Engineer: The site on this target, a group-specific protein from Bacillaceae, mixes oily side chains with charged ones and exposed loop backbone. How does a nanobody cover the nonpolar parts without stranding the polar groups beside them?

The target sequence: MKFYVASSFKNIPMVRAVTESLRAAGHRLTYDWTQNERASTAKDLERIGQDEKRAILEADVVIVLLPGGKGTHVELGIALAWEKSIYLYSKVPLSLNDSTTFYHLPEIRHITGGLDEFLLLINNHYTYQEASYEQH

The starting nanobody: QVQLVESGGGLVQAGGSLRLSCTASGRTSSLAATAWFRQAPGKEREFLATVVLDDDSTYYMDSVKGRFTISRDKGKNTVYLQMDSLKPEDTAVYYCTASEADSNYWDYWGQGTQVTVSS

In silico complex, binder last:
């Protein structure tokens, strides 16, 4: 499947770990914003924004790694509007003070706990789903 | 608003070690993460490793995992890259970078320091 990871630079190690684990399982990252060079102009910012928007639209799954920043929440909004499959991950349970109303929409799959268990869940789900489609 | 200065590059024989330094100045309290990139001649720039400034969590790409180590001196606003077991393939210009939490790109880049590993 194709995936997009939405998070912040406070979560770079987790973003890289998720990305590399899913790529090793044969999934394709639609855009790697962790590799973006410095944006020097308004045109650079527009290009990055266009690339991110396109990458979310291309993705089969959007993975939101909390805590997020402002950009993360814009990406969540885009994913919700396009009815993407969304996983919302946090290491610890979210308090009401750390939540927004959009986190509680029923189409969002909330996962809390260890990162390894989260990655196993995603990889098993999409491997199983692909096998089901290939059956006749 | 943030300046990054790398130092510690040079010539070293294969199997040797170098320690790179990256000192940050300016409004450094806004920074969320630092990273090291490298670029060999004729190749694309390669992300190597990162450290998050709030909790010192790290990530290393497989190409350098176990050979390179990030450490920090908070009192000097300095991040180090200890490079051990160097190979000729590690020859590159090494860049220190830093970002703010809400950025979609690495905000600040140093000028780079040359590392040359001879066989």
């Amino acid at each position: 499947m194709k995936f997009y990871v939405a998070s912040s630079f406070k979560n770079i190690p987790m973003v890289r770990a998720v990305t590399e684990s899913l790529r090793a399982a044969g999934h394709r990252l639609t855009y790697d914003w962790t590799q973006n060079e410095r944006a020097s102009t308004a045109k650079d910012l527009e290009r990055i924004g266009q690339d991110e928007k396109r990458a979310i639209l291309e993705a089969d799954v959007v993975i939101v790694l909390l805590p997020g920043g402002k950009g993360t929440h814009v990406e969540l909004g885009i994913a919700l509007a396009w009815e993407k499959s969304i996983y919302l991950y946090s290491k610890v349970p979210l308090s009401l003070n750390d939540s927004t109303t959009f986190y509680h929409l029923p189409e969002i799959r909330h996962i809390t706990g260890g990162l390894d268990e989260f990655l196993l869940l995603i990889n098993n789900h999409y491997t199983y789903q692909e096998a089901s489609y290939e059956q006749h | 608003q943030v300046q990054l200065v790398e130092s510690g590059g040079g010539l070293v024989q294969a199997g040797g070690s170098l320690r790179l330094s990256c000192t940050a100045s300016g409004r450094t309290s806004s920074l969320a993460a630092t990273a090291w990139f490298r670029q060999a001649p004729g190749k694309e720039r390669e992300f190597l490793a990162t450290v998050v400034l709030d909790d010192d969590s790290t990530y290393y790409m497989d190409s350098v995992k176990g050979r390179f180590t990030i450490s920090r001196d908070k009192g000097k606003n300095t991040v180090y890259l200890q490079m051990d077991s160097l190979k000729p393939e590690d020859t590159a210009v090494y860049y220190c970078t830093a970002s703010e939490a809400d950025s979609n790109y690495w905000d600040y880049w140093g000028q780079g320091t040359q590392v040359t590993v001879s066989s």

Analyst: It begins with CDR2 against a target helix and CDR3 along the neighbouring loops, with framework residues at the edge. Numbering runs sequentially along each chain, without an antibody scheme. Nothing here is measured in a lab: structures and outcomes alike are computed predictions.

Engineer: The first round is S57G/Y59A, in CDR2. True or false: it binds less tightly than the parent sequence, our best design so far.

Analyst: True, it is predicted to bind less tightly. Binder Y59 lies across the target's helical P13, R16 and A17, while binder S57 grazes P13. The variant has no reliable pose. Alanine gives up surface and glycine may loosen the loop, but their effects can't be separated.

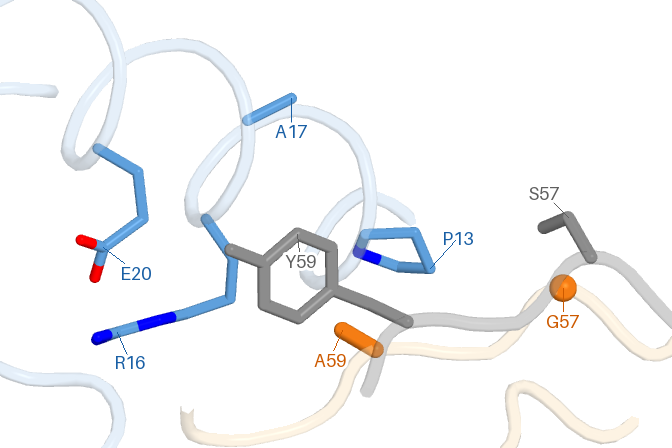
S57G/Y59A beside target P13, R16, A17 and E20, with old side chains gray, new ones orange and target residues blue. The close-ups each come from a single predicted structure, whose polar contacts are dashed; the text follows the consensus of the predictions, so the two can differ.

Engineer: Is binding lost with A101G/D102E, in CDR3?

Analyst: Yes, predicted binding declines. Binder A101 makes a backbone hydrogen bond with target F9 and rests against K10, while binder D102 hydrogen-bonds to the backbone of target K70. No convincing pose emerges afterward. Glycine's flexibility or glutamate's extra length could upset that close fit.

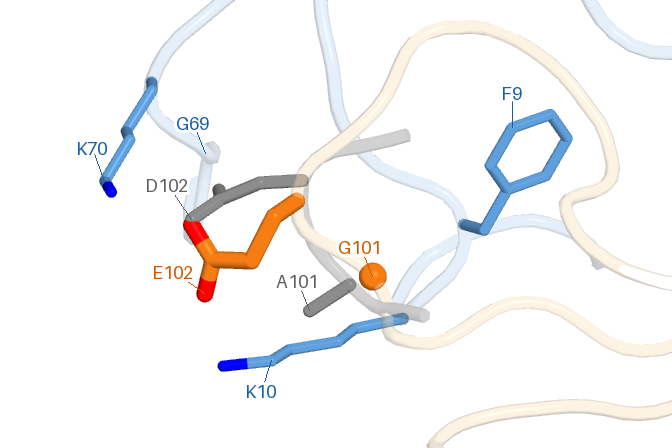
A101G/D102E with target F9, K10, G69 and K70.

Engineer: Is S99N, also in CDR3, an upgrade over the parent sequence?

Analyst: No, it's a predicted downgrade. Binder S99 sits against the ring of target F9, and with asparagine the complex can't be placed with confidence. A larger polar amide probably suits that close, nonpolar neighbour poorly.

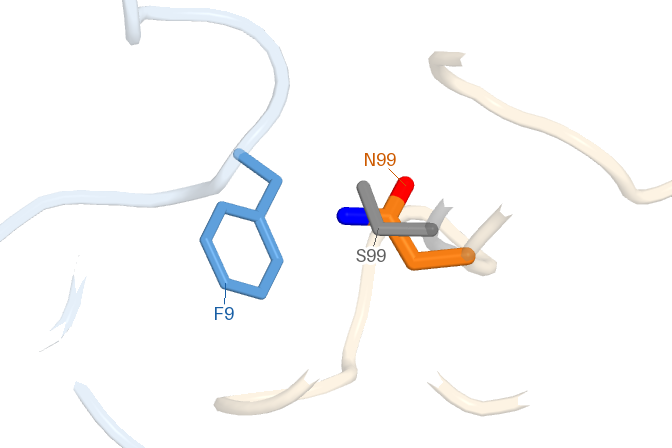
S99N next to target F9.

Engineer: Predict the direction in which Y59S/S103R, spanning CDR2 and CDR3, shifts affinity.

Analyst: Neither direction; predicted affinity is about unchanged. Serine at binder position 59 keeps contact with target P13, gives up A17, and hydrogen-bonds to R16 where tyrosine leaned on it. Binder S103 lies against target F9, which arginine only brushes. The new bond may offset lost packing, so a ring at 59 appears optional. The parent sequence stays.

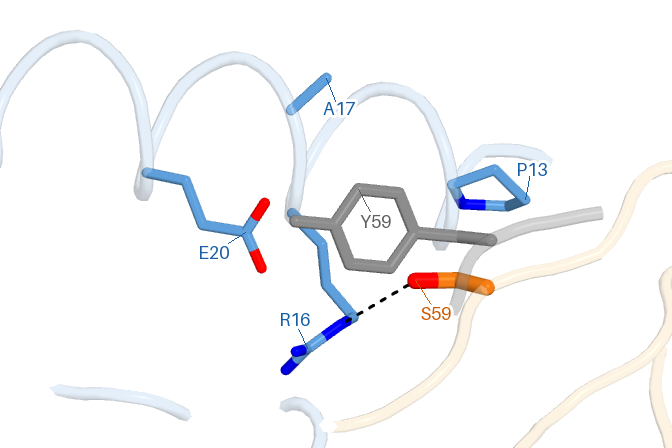
Y59S with target P13, R16, A17 and E20.

Engineer: What happens to binding when CDR3 carries S99A?

Analyst: Predicted binding improves greatly, and this becomes the parent sequence. Alanine meets target F9 as serine does, but without a hydroxyl, which probably spares the cost of burying a polar group against the ring. Binder A32 now reaches F9 too, and binder W106 adds backbone hydrogen bonding with target R38, although binder F47 loses target Q35. The surrounding loops seem to settle better.

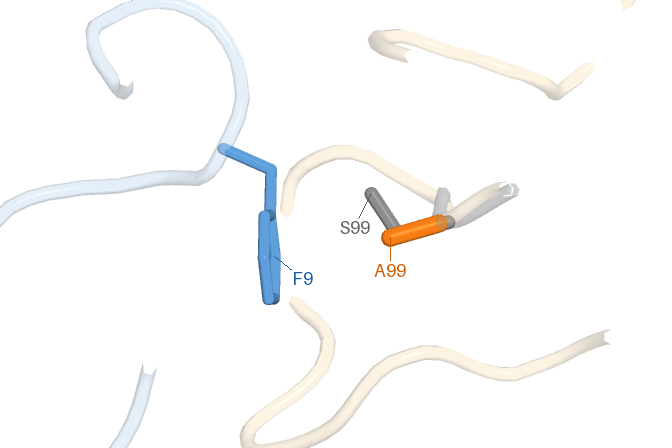
S99A next to target F9.

Engineer: Is A99I/E100D, in CDR3, an upgrade?

Analyst: No, a large downgrade in the prediction, with no dependable pose. In the parent sequence, binder A99 touches target F9 and binder E100 hardly does. Isoleucine is nonpolar but branched and bulky, so crowding is plausible, though the shorter acid at 100 may contribute.

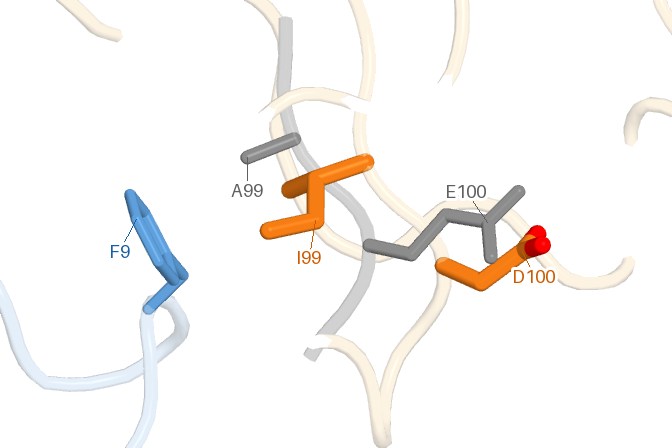
A99I/E100D near target F9.

Engineer: True or false: T50D/W106D, in CDR2 and CDR3, binds less tightly than the parent sequence.

Analyst: True, and the predicted loss is large. Binder T50 covers target I12 and P13. Binder W106 lies against target F9 and I12, hydrogen-bonds to the backbone of T34, and pairs its own backbone with N36 and R38. The variant finds no credible pose. Both replacements bring charge to a nonpolar patch, where shedding water is probably costly, and one also removes a broad ring.

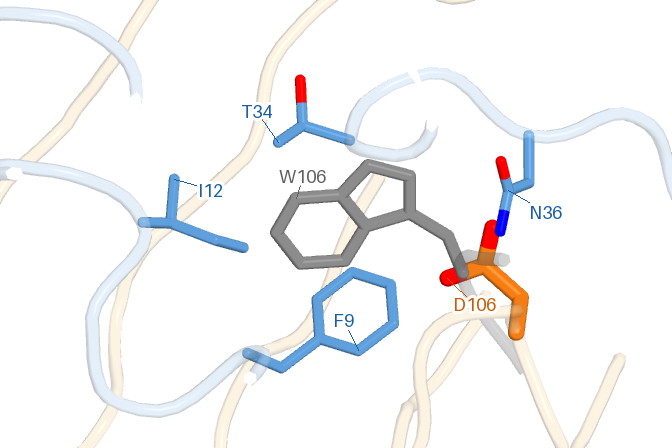
W106D with target F9, I12, T34 and N36.

Engineer: Is binding lost with D54L/Y105F, again in CDR2 and CDR3?

Analyst: Yes, binding is expected to decline. Binder D54 forms a salt bridge with target K10, whereas leucine finds no lasting contact. Phenylalanine at binder position 105 keeps tyrosine's contacts with target N36, R38, A39, L45 and I48. The salt bridge is the visible loss, but the missing hydroxyl or an exposed leucine could also matter.

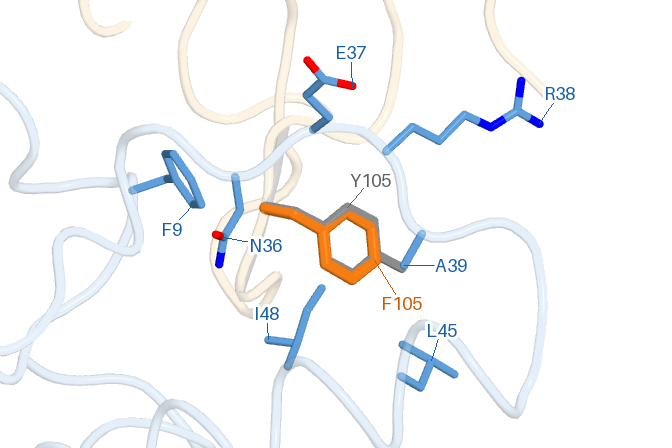
Y105F with target F9, N36, E37, R38, A39, L45 and I48.

Engineer: Is N104L, in CDR3, an upgrade over the parent sequence?

Analyst: No, it's a steep predicted downgrade. Binder N104 rests against target E52 and hydrogen-bonds to it. Leucine keeps the backbone hydrogen bond to target N36 but loses E52 altogether. It is similar in size yet has no donor on its side chain, so it probably makes a poor neighbour for a carboxylate.

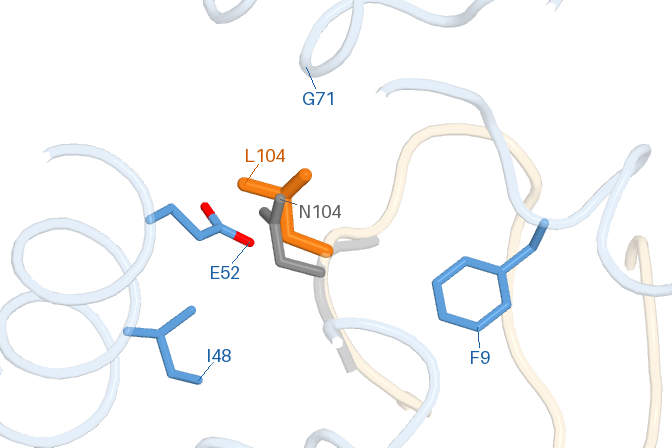
N104L with target F9, I48, E52 and G71.

Engineer: Which way does Y59F/Y105S, in CDR2 and CDR3, shift affinity?

Analyst: Neither way; computed affinity stays about level, and the parent sequence stands. Binder F59 keeps tyrosine's contacts with target P13, R16, A17 and E20. Serine at 105 retains packing only on target N36, but hydrogen-bonds to the backbone of E37 and A39, and binder D107 also bonds to the A39 backbone. Meanwhile binder A32 leaves target F9, and binder N104 trades target E52 for I48. The new polar contacts may compensate, so losing E52 need not always be costly.

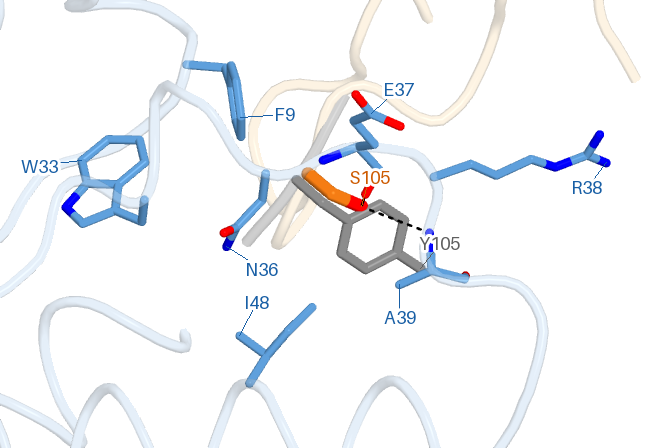
Y105S with target F9, W33, N36, E37, R38, A39 and I48.

Engineer: What happens to binding with V52T/Y59W, both in CDR2?

Analyst: Predicted binding improves, giving a new parent sequence. Binder T52 keeps target P13 but loses valine's contact with K10. Binder W59 holds target P13 and R16 while releasing A17 and E20. Elsewhere, binder F47 gains target T34 and Q35, and binder S57 closes on P13. The binder's D54 loses its salt bridge to target K10, so that bridge appears dispensable. A broad indole may seat well on the helix, but neither replacement can be credited alone.

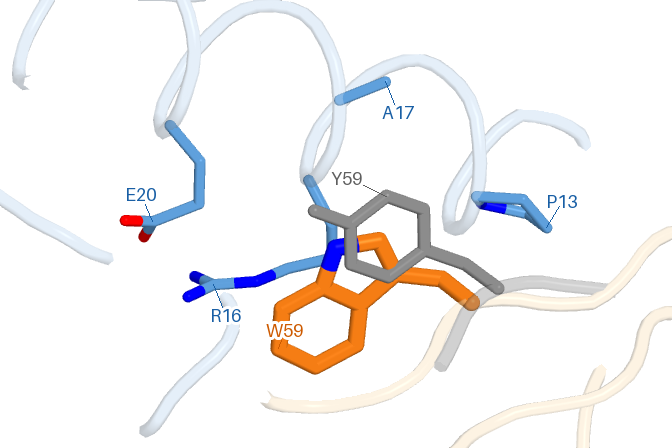
Y59W with target P13, R16, A17 and E20.

Engineer: Is A99D/D107L, in CDR3, an upgrade?

Analyst: No, it's predicted to be far worse, and no trustworthy pose forms. Binder A99 sits against target F9, while binder D107 just skims target R38. A carboxylate pressed against the phenyl ring is the likelier problem, consistent with asparagine's result there, though the leucine can't be cleared.

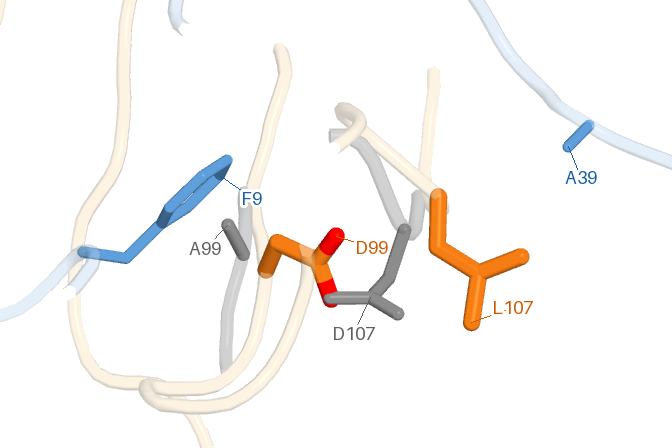
A99D/D107L with target F9 and A39.

Engineer: True or false: T58Y/Y105H, in CDR2 and CDR3, binds less tightly than the parent sequence.

Analyst: True, the modelled binding is weaker. Binder position 58 only grazes target P13 with either residue. Histidine at 105 keeps target N36, R38 and A39 but loses L45 and I48. Binder N104 picks up I48, and binder F47 loses target T34. Histidine may surrender nonpolar contact without gaining the backbone bonds that serine makes, although the tyrosine at 58 could share the blame.

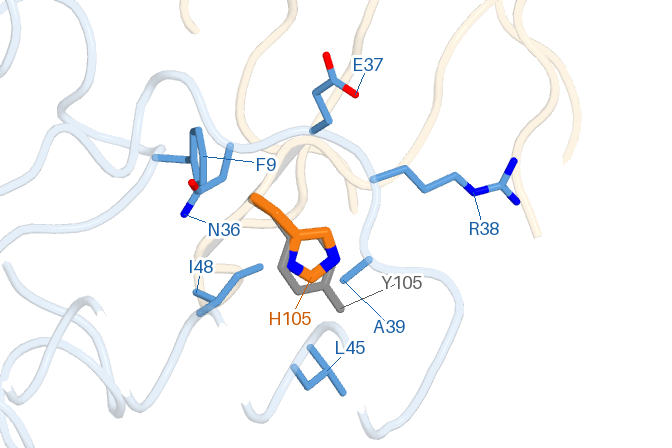
Y105H with target F9, N36, E37, R38, A39, L45 and I48.

Engineer: Is binding lost with S57N/E100Y, in CDR2 and CDR3?

Analyst: No, it's predicted to strengthen, and both replacements join the parent sequence. Binder N57 rests on target P13 as serine does, and binder Y100 is as marginal to target F9 as glutamate. Binder W59 regains target A17, and the framework's R45 adds packing to its salt bridge with target E37. The replaced residues' own contacts don't explain the gain.

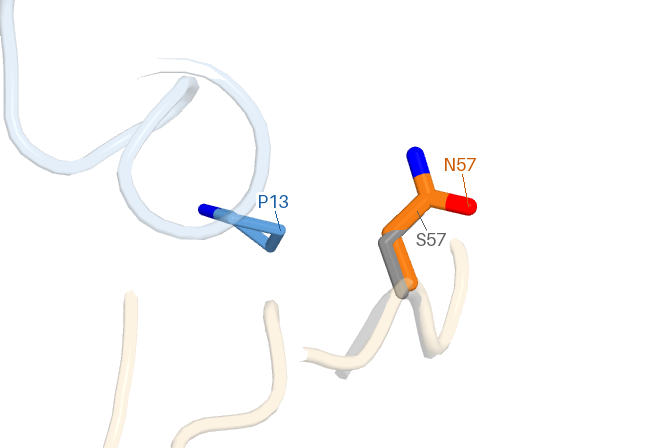
S57N next to target P13.

Engineer: Is A33Y/A99I, in CDR1 and CDR3, an upgrade over the parent sequence?

Analyst: No, it's a severe predicted downgrade, with no well-defined pose. Binder A33 lies just at the edge of target F9 and I12, and binder A99 is against F9. Both replacements add bulk where room is probably scarce. Isoleucine at 99 again accompanies a large loss, though never on its own.

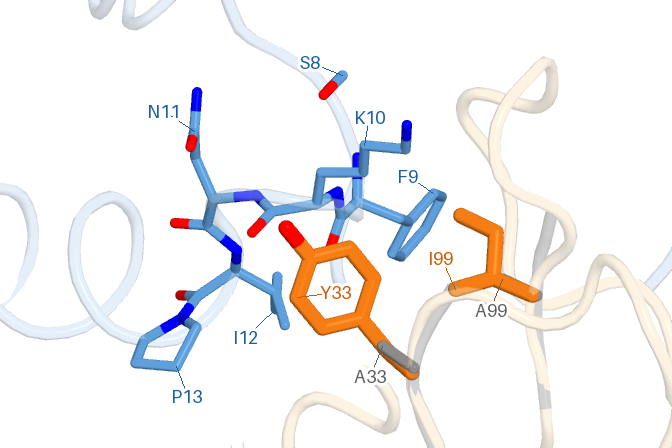
A33Y/A99I laid onto the parent sequence's pose, with target S8, F9, K10, N11, I12 and P13.

Engineer: Which design comes out best overall?

Analyst: The one carrying V52T/S57N/Y59W/S99A/E100Y. It is predicted to bind far better than the start, with a confidently modelled interface.

Its sequence: QVQLVESGGGLVQAGGSLRLSCTASGRTSSLAATAWFRQAPGKEREFLATVTLDDDNTWYMDSVKGRFTISRDKGKNTVYLQMDSLKPEDTAVYYCTAAYADSNYWDYWGQGTQVTVSS

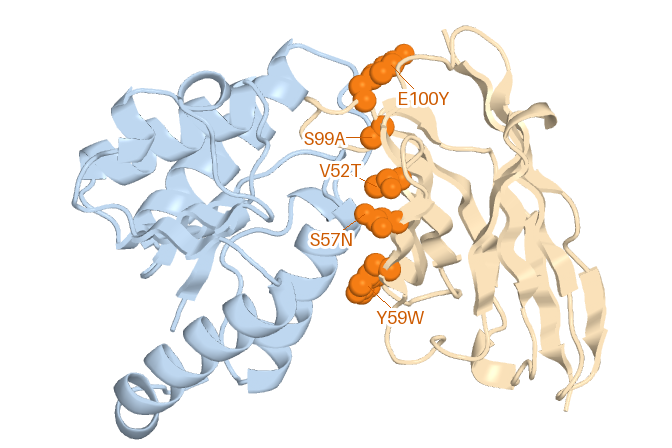
The final complex, with the target pale blue, the binder pale orange and side chains that differ from the start as orange spheres.

Engineer: So what does this target want from a binder?

Analyst: The predictions favor a close, uncharged fit around target F9, I12 and P13. The clearest preference is a small nonpolar side chain, alanine, at binder position 99. Around it, they favor keeping binder A33 small, T50 uncharged and W106 large and aromatic, though that evidence comes from paired replacements. Binder A101, N104 and W106 tie CDR3 to the target loops through backbone hydrogen bonds, and position 104 favors asparagine over leucine near target E52.

The edges look more tolerant. The best design has binder W59 on the target helix and Y105 reaching target L45, yet serine is accommodated at either position in variants where it makes new hydrogen bonds. Framework F47, R45 and W109 complete the interface, the last two at target E37. The things to avoid are bulk or polarity at binder position 99, acids against the nonpolar patch, and a purely oily side chain at 104.